# Mutating a minibinder against an HTH merR-type domain protein

The target is an HTH merR-type domain-containing protein from Bacillales.

Target sequence: MSKIYTLSEVSRLMGASEPLILYWISLGRFPGVTLEEPVFRPDTKCVSPYGETLTIAEIEELYHQEQKRLGRDKPITLEEEIQILKDEIRYFEEKYGGPFEKTLGAKRELSSDEERDAVEWESLLRSLERRISNLNSQ

Starting binder sequence: SYDERAKKIANKAFEVFQKFKSDPENKEKYKKEIEELAKEFEELLKKMEEAGEKPSFRLGWAKETVEEVLEAVRNN

All structures and binding changes here are computed predictions, unconfirmed by experiment.

## Step 1: K47Y

Problem: Judge the K47Y variant: does predicted binding drop?

Solution: Yes, it drops. K47, in the binder's second helix, forms a salt bridge with target E94. Uncharged tyrosine finds no lasting contact in its place, which may explain the loss. The starting binder remains the working design.

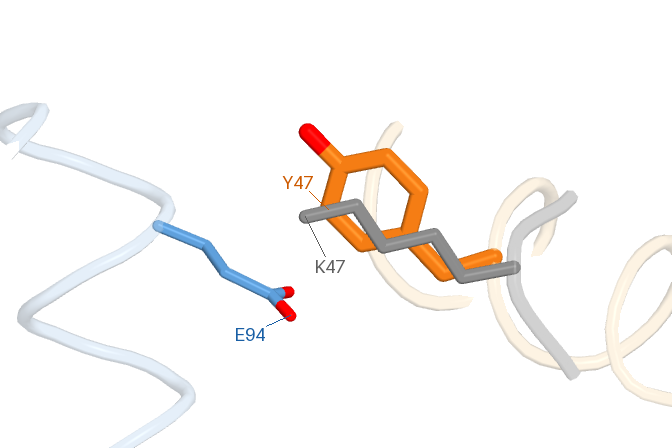
K47Y beside target E94, with the old side chain gray, the new one orange and the target residue blue. These views use one predicted model apiece and draw its polar contacts as dashes; the description keeps to bonds found in a majority of the models.

## Step 2: S56N

Problem: Could S56N give the binder a tighter hold?

Solution: No, a looser hold is predicted. Binder loop residue S56 grazes target Y50 and E66, while asparagine has no steady partner. Neighbouring binder F57 trades target Y50 for I59, so the cost may be indirect. S56 stays.

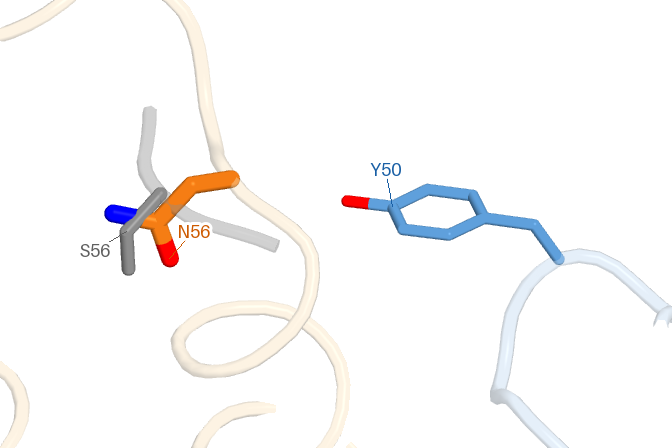
S56N near target Y50, with the old binder laid onto the new pose.

## Step 3: R5F, N11H and G60F

Problem: True or false: R5F, N11H and G60F together strengthen binding.

Solution: False; predicted binding gets much weaker, and the variant cannot be placed reliably. Beforehand, binder R5 pairs with target E120 and rests on Y91 and F92, while binder N11 hydrogen-bonds to the target backbone at G15 and S17. Binder G60, close to target P49 and Y50, may lack room for a ring. Any of the mutations could be responsible, and none is kept.

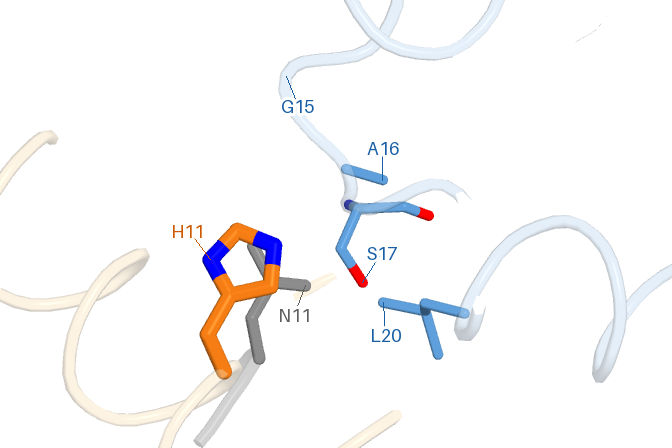
N11H with target G15, A16, S17 and L20.

## Step 4: P55W

Problem: Judge the P55W variant: does modelled binding fall?

Solution: Yes, it falls. The binder's loop proline has no stable target contact, and tryptophan only brushes target R69. Proline's rigidity may help position nearby binder F57, which now exchanges target Y50 and L54 for I59 and Y63. P55 stays.

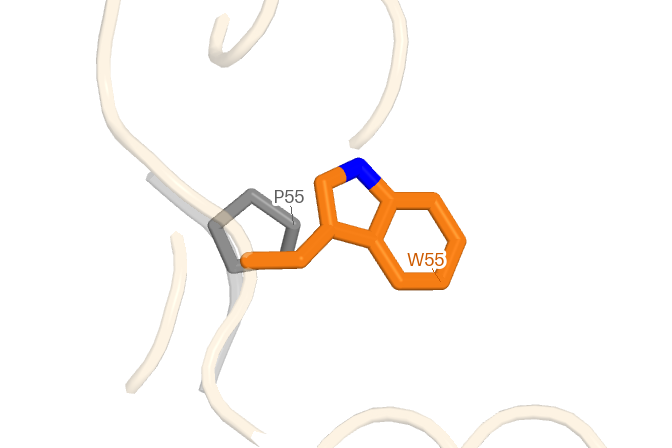
P55W, with no target residue close enough to draw.

## Step 5: F14S, K47I and E64L

Problem: Could F14S, K47I and E64L tighten the hold?

Solution: No, the predicted hold is far looser, with no dependable pose. Serine removes the first-helix ring that lies against target P19, L20 and Y23. The other mutations remove charges that pair with target E94 and R29. Their separate costs are unknown, and all are discarded.

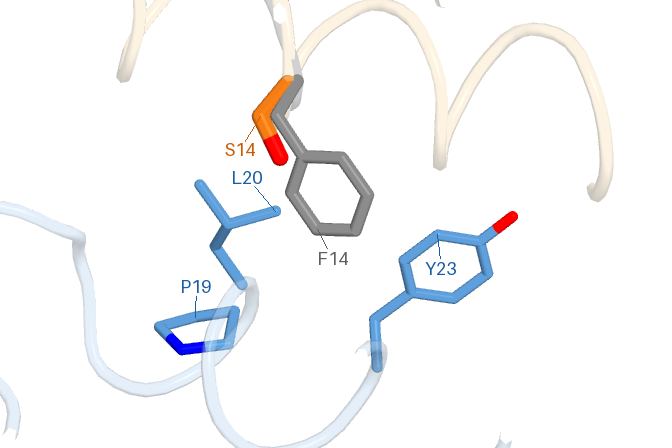
F14S with target P19, L20 and Y23, the variant laid onto the earlier design's pose.

## Step 6: R58Q

Problem: True or false: R58Q strengthens binding.

Solution: True, predicted binding improves. In the binder's third helix, R58 hydrogen-bonds to the backbone of target R12, touches M14 and Y63, and pairs with E66. Glutamine gives up the salt bridge but bonds to the backbone of both R12 and L13, settling against M14 and G15. A shorter, neutral amide seems to fit this exposed backbone better. R58Q enters the working design.

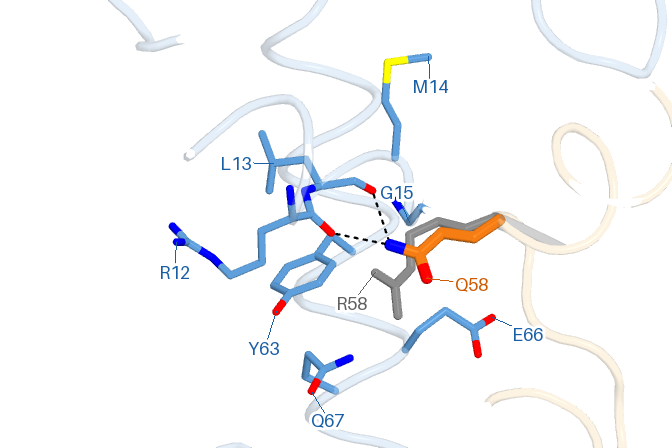
R58Q with target R12, L13, M14, G15, Y63, E66 and Q67.

## Step 7: S1T, K47A and Q58R

Problem: Judge the variant with S1T, K47A and Q58R: does predicted binding drop?

Solution: Yes, sharply. Binder T1 reaches target L70, and binder A47 loses a faint contact with target E94. The restored arginine pairs with target E66 but makes none of glutamine's backbone bonds. The pose shifts, and binder R5 loses its salt bridges. Reversing step 6 probably contributes, and the set is rejected.

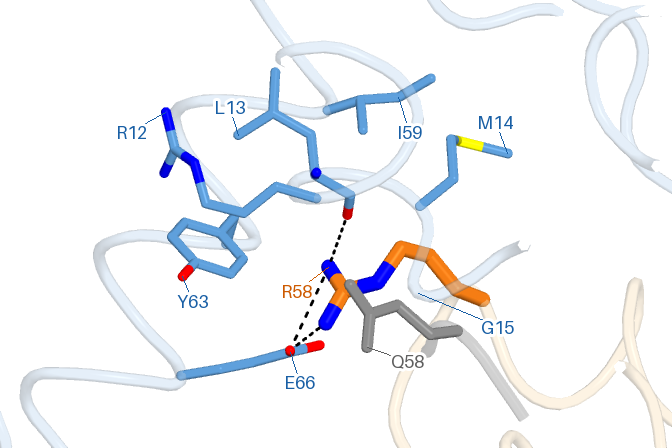
Q58R with target R12, L13, M14, G15, I59, Y63 and E66.

## Step 8: E4Q, F57L and T65F

Problem: Could E4Q, F57L and T65F give a tighter hold?

Solution: No, a much looser hold is expected. E4Q breaks a salt bridge to target R72, F57L loses target L54, and T65F adds packing against target Y23. Binder N11 also loses its backbone bonds, perhaps because the added bulk disturbs the fit, though no mutation is tested alone. The working design stands.

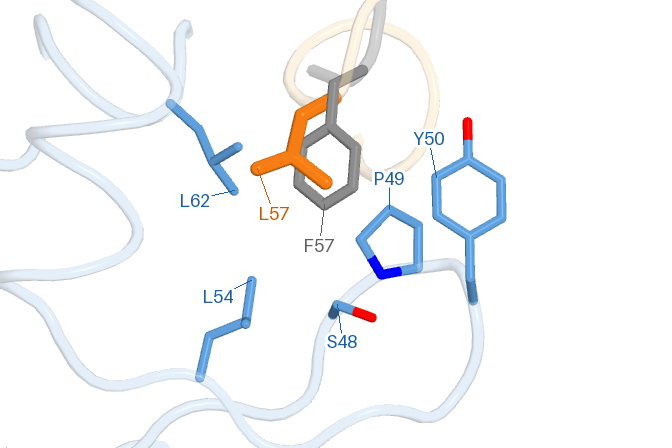
F57L with target S48, P49, Y50, L54 and L62.

## Step 9: E4A, R5E and F14R

Problem: True or false: E4A, R5E and F14R strengthen binding.

Solution: False; computed binding is far weaker, and no trustworthy pose emerges. E4A removes the partner of target R72, R5E reverses a charge facing target E88 and E120, and F14R brings charge to a hydrophobic patch. Each could plausibly hurt the first helix's fit, and none carries forward.

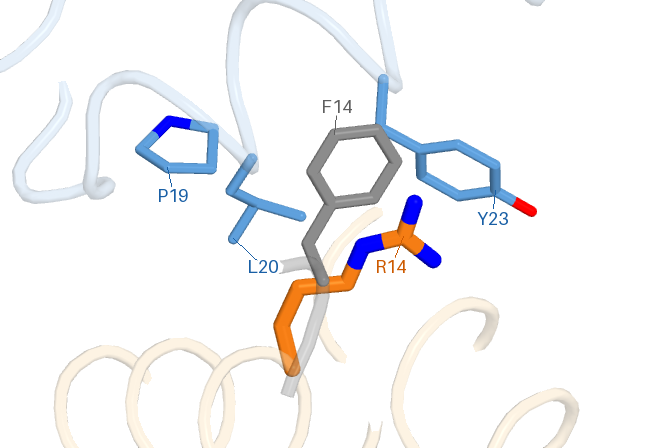
F14R with target P19, L20 and Y23.

## Step 10: W61F

Problem: Judge the W61F variant: does predicted binding drop?

Solution: No, it holds steady. Third-helix W61 sits among target M14, W24, S48, P49 and I59 and hydrogen-bonds to the V47 backbone. Phenylalanine loses that bond and I59 but fills the same pocket, also touching target R29, C46 and V47. An aromatic ring apparently suffices. With no clear gain, the working design is unchanged.

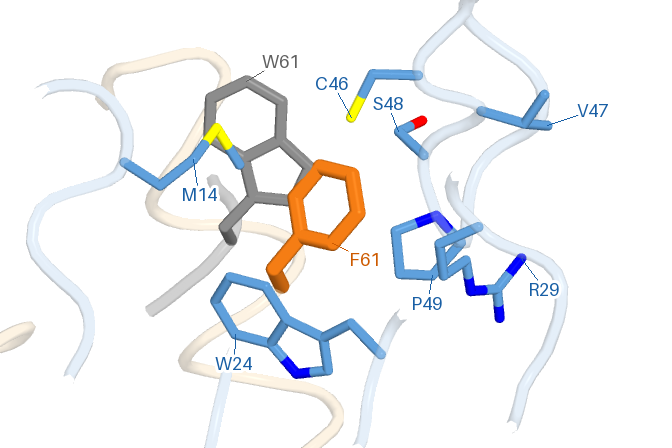
W61F with target M14, W24, R29, C46, V47, S48 and P49.

## Step 11: E36R

Problem: Could E36R tighten the binder's hold?

Solution: No, the modelled hold stays similar. Second-helix E36 hardly reaches target D113, whereas arginine forms a salt bridge with it. Packing lost by binder E40 and rearranged around binder F57 may offset the new pair. E36 stays.

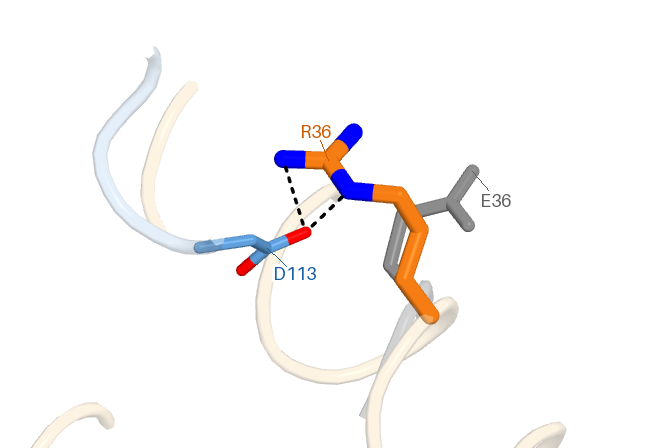
E36R with target D113.

## Step 12: W61F, K63E and E68K

Problem: True or false: W61F, K63E and E68K together strengthen binding.

Solution: True, binding is predicted to improve. Along the binder's third helix, F61 fills the pocket at target W24, previously unengaged position 63 hydrogen-bonds to target Y50, and position 68 goes from skimming target R29 to resting on L27. The pose shifts: binder F57 gains target C46, E52 and I59, while binder R5 and K8 lose salt bridges to target E88 and E120, respectively. Since W61F alone is neutral, the gain probably involves one or both charge swaps. All three mutations join the working design.

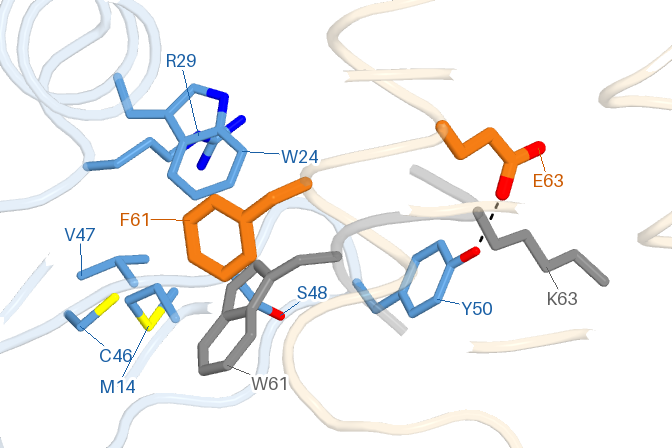
W61F and K63E with target M14, W24, R29, C46, V47, S48 and Y50.

## Step 13: G60A, E64D and K68H

Problem: Judge the variant with G60A, E64D and K68H: does computed binding drop?

Solution: No, it stays about level. Alanine leans on target Y50, aspartate preserves the salt bridge to target R29, and histidine leaves target L27 to graze Y23. These changes may be minor or may cancel, and they are not adopted.

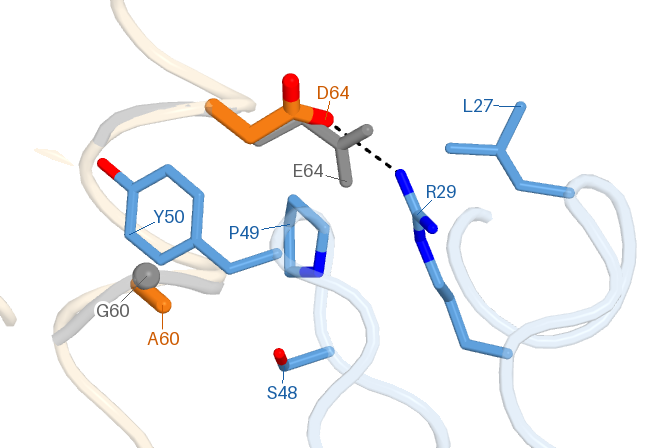
E64D and G60A with target L27, R29, S48, P49 and Y50.

## Step 14: F14Q, E63D and E64Q

Problem: Could F14Q, E63D and E64Q give a tighter hold?

Solution: No, the predicted hold is far looser. In a shifted pose, binder Q14 keeps target L20 but loses P19 and Y23. The shorter binder D63 misses target Y50, and binder Q64 meets target R29 with a hydrogen bond instead of a salt bridge. Losing the ring is a plausible but unisolated cause. None is kept.

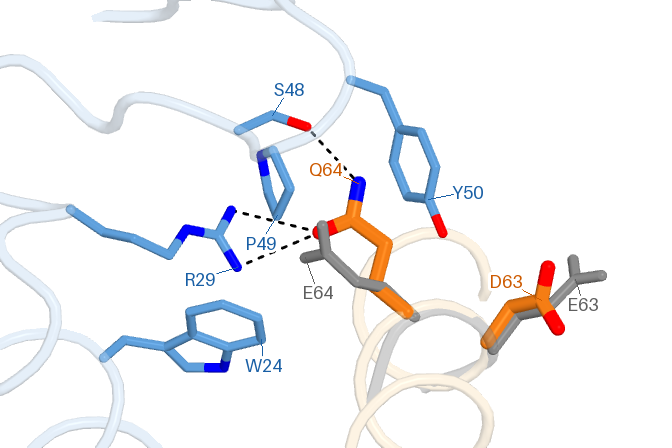
E64Q and E63D with target W24, R29, S48, P49 and Y50, the old binder laid onto the new pose.

## Step 15: S22D

Problem: True or false: S22D strengthens binding.

Solution: False; predicted binding is essentially unchanged. Neither side chain at this first-helix position makes lasting contact with the target, so the charge likely has little to act on. S22 stays.

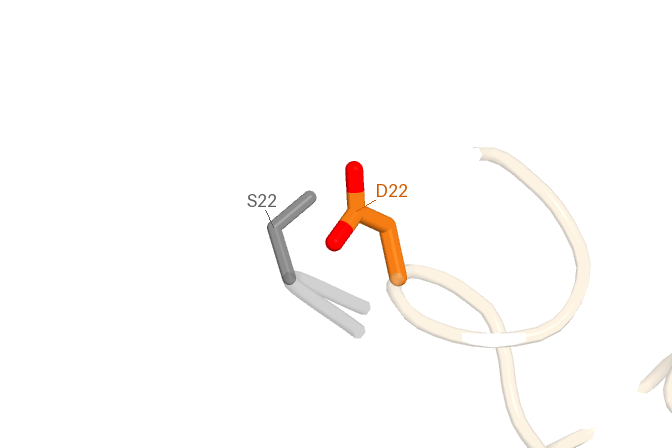
S22D, with no target residue near enough to show.

## Step 16: R5P, K8R and F61V

Problem: Judge the variant with R5P, K8R and F61V: does modelled binding drop?

Solution: Yes, it drops. Valine retains only target W24 and P49 from the ring's pocket. Proline still touches target Y91 but may strain the first helix. Binder R8 trades target E88 for E120 and lies against Y91 and F92, and the pose moves. An underfilled pocket may outweigh those additions. The working design stands.

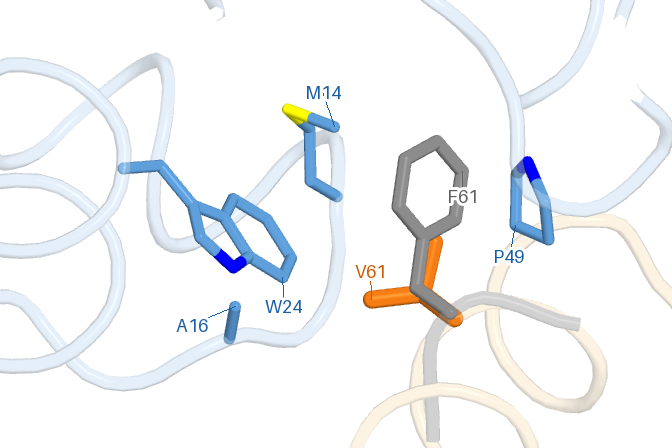
F61V with target M14, A16, W24 and P49, the old binder laid onto the new pose.

## Step 17: F57A

Problem: Could F57A give the binder a tighter hold?

Solution: No, a far looser hold is predicted. Third-helix F57 nestles among target C46, S48, E52, L54 and I59, while alanine scarcely reaches E52 and L54. Binder Q58 also loses its backbone bond to target L13. This lone mutation suggests that the ring both anchors the helix and steadies its neighbour. F57 stays.

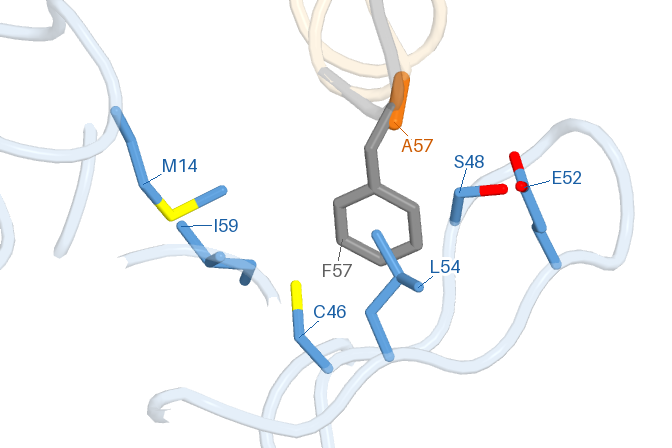
F57A with target M14, C46, S48, E52, L54 and I59.

## Step 18: E64S

Problem: True or false: E64S strengthens binding.

Solution: False; computed binding is about the same. Serine keeps this third-helix position against target P49 but loses the salt bridge to target R29. That pair appears dispensable, though new packing by binder R5 and L44 may compensate. E64 stays.

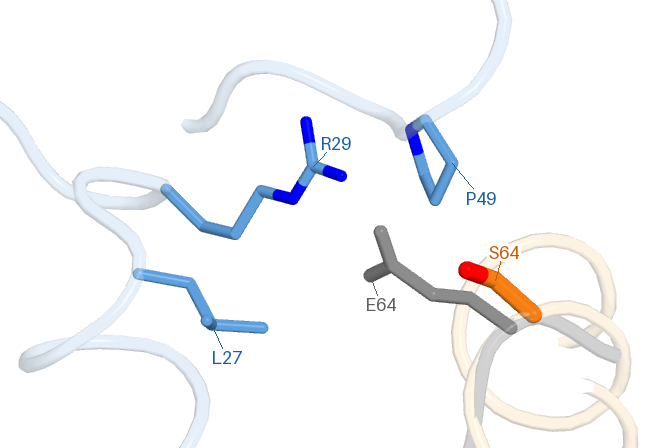
E64S with target L27, R29 and P49.

## Step 19: E36N

Problem: Judge the E36N variant: does predicted binding drop?

Solution: No, it holds steady. Binder E36 now lies against the like-charged target D113, and asparagine replaces that repulsion with a hydrogen bond. The contacts look better but do not explain the flat result. E36N is not adopted.

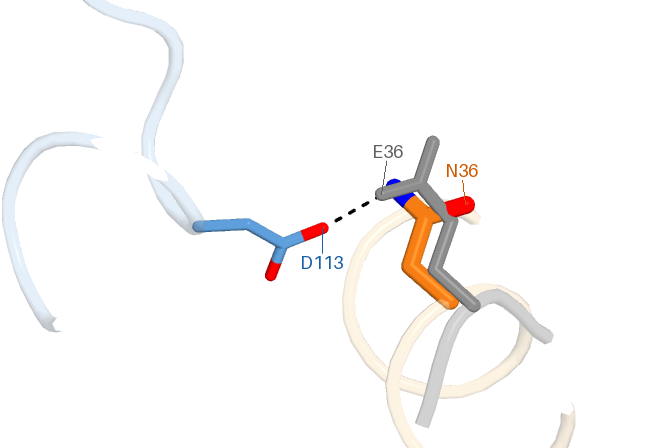
E36N with target D113.

## What this target wants from a binder

The best predicted design comes from step 12 and carries R58Q, W61F, K63E and E68K.

Final sequence: SYDERAKKIANKAFEVFQKFKSDPENKEKYKKEIEELAKEFEELLKKMEEAGEKPSFQLGFAEETVEKVLEAVRNN

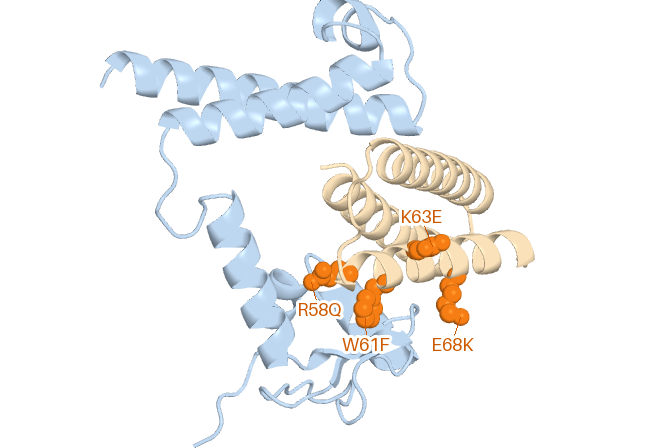
The final complex, with the target pale blue, the binder pale orange and side chains that differ from the start as orange spheres.

The predictions favor aromatic anchors on the binder's third helix: phenylalanine at 57 against target L54 and I59, and phenylalanine or tryptophan at 61 beside target M14, W24 and P49. Between them, glutamine at 58 suits the target backbone better than arginine. Binder E63 and K68 are favored as part of a set with F61.

On the first helix, the models support keeping F14 against target P19, L20 and Y23, N11 against the target backbone, and R5 near target Y91, although this evidence comes only from combined mutations.

The predictions argue against swapping the rings for small or polar residues, and against P55W, S56N and K47Y. Changing the charge at binder positions 22, 36 or 64 alone makes little computed difference, so filled pockets and backbone hydrogen bonds appear to deserve priority over extra salt bridges.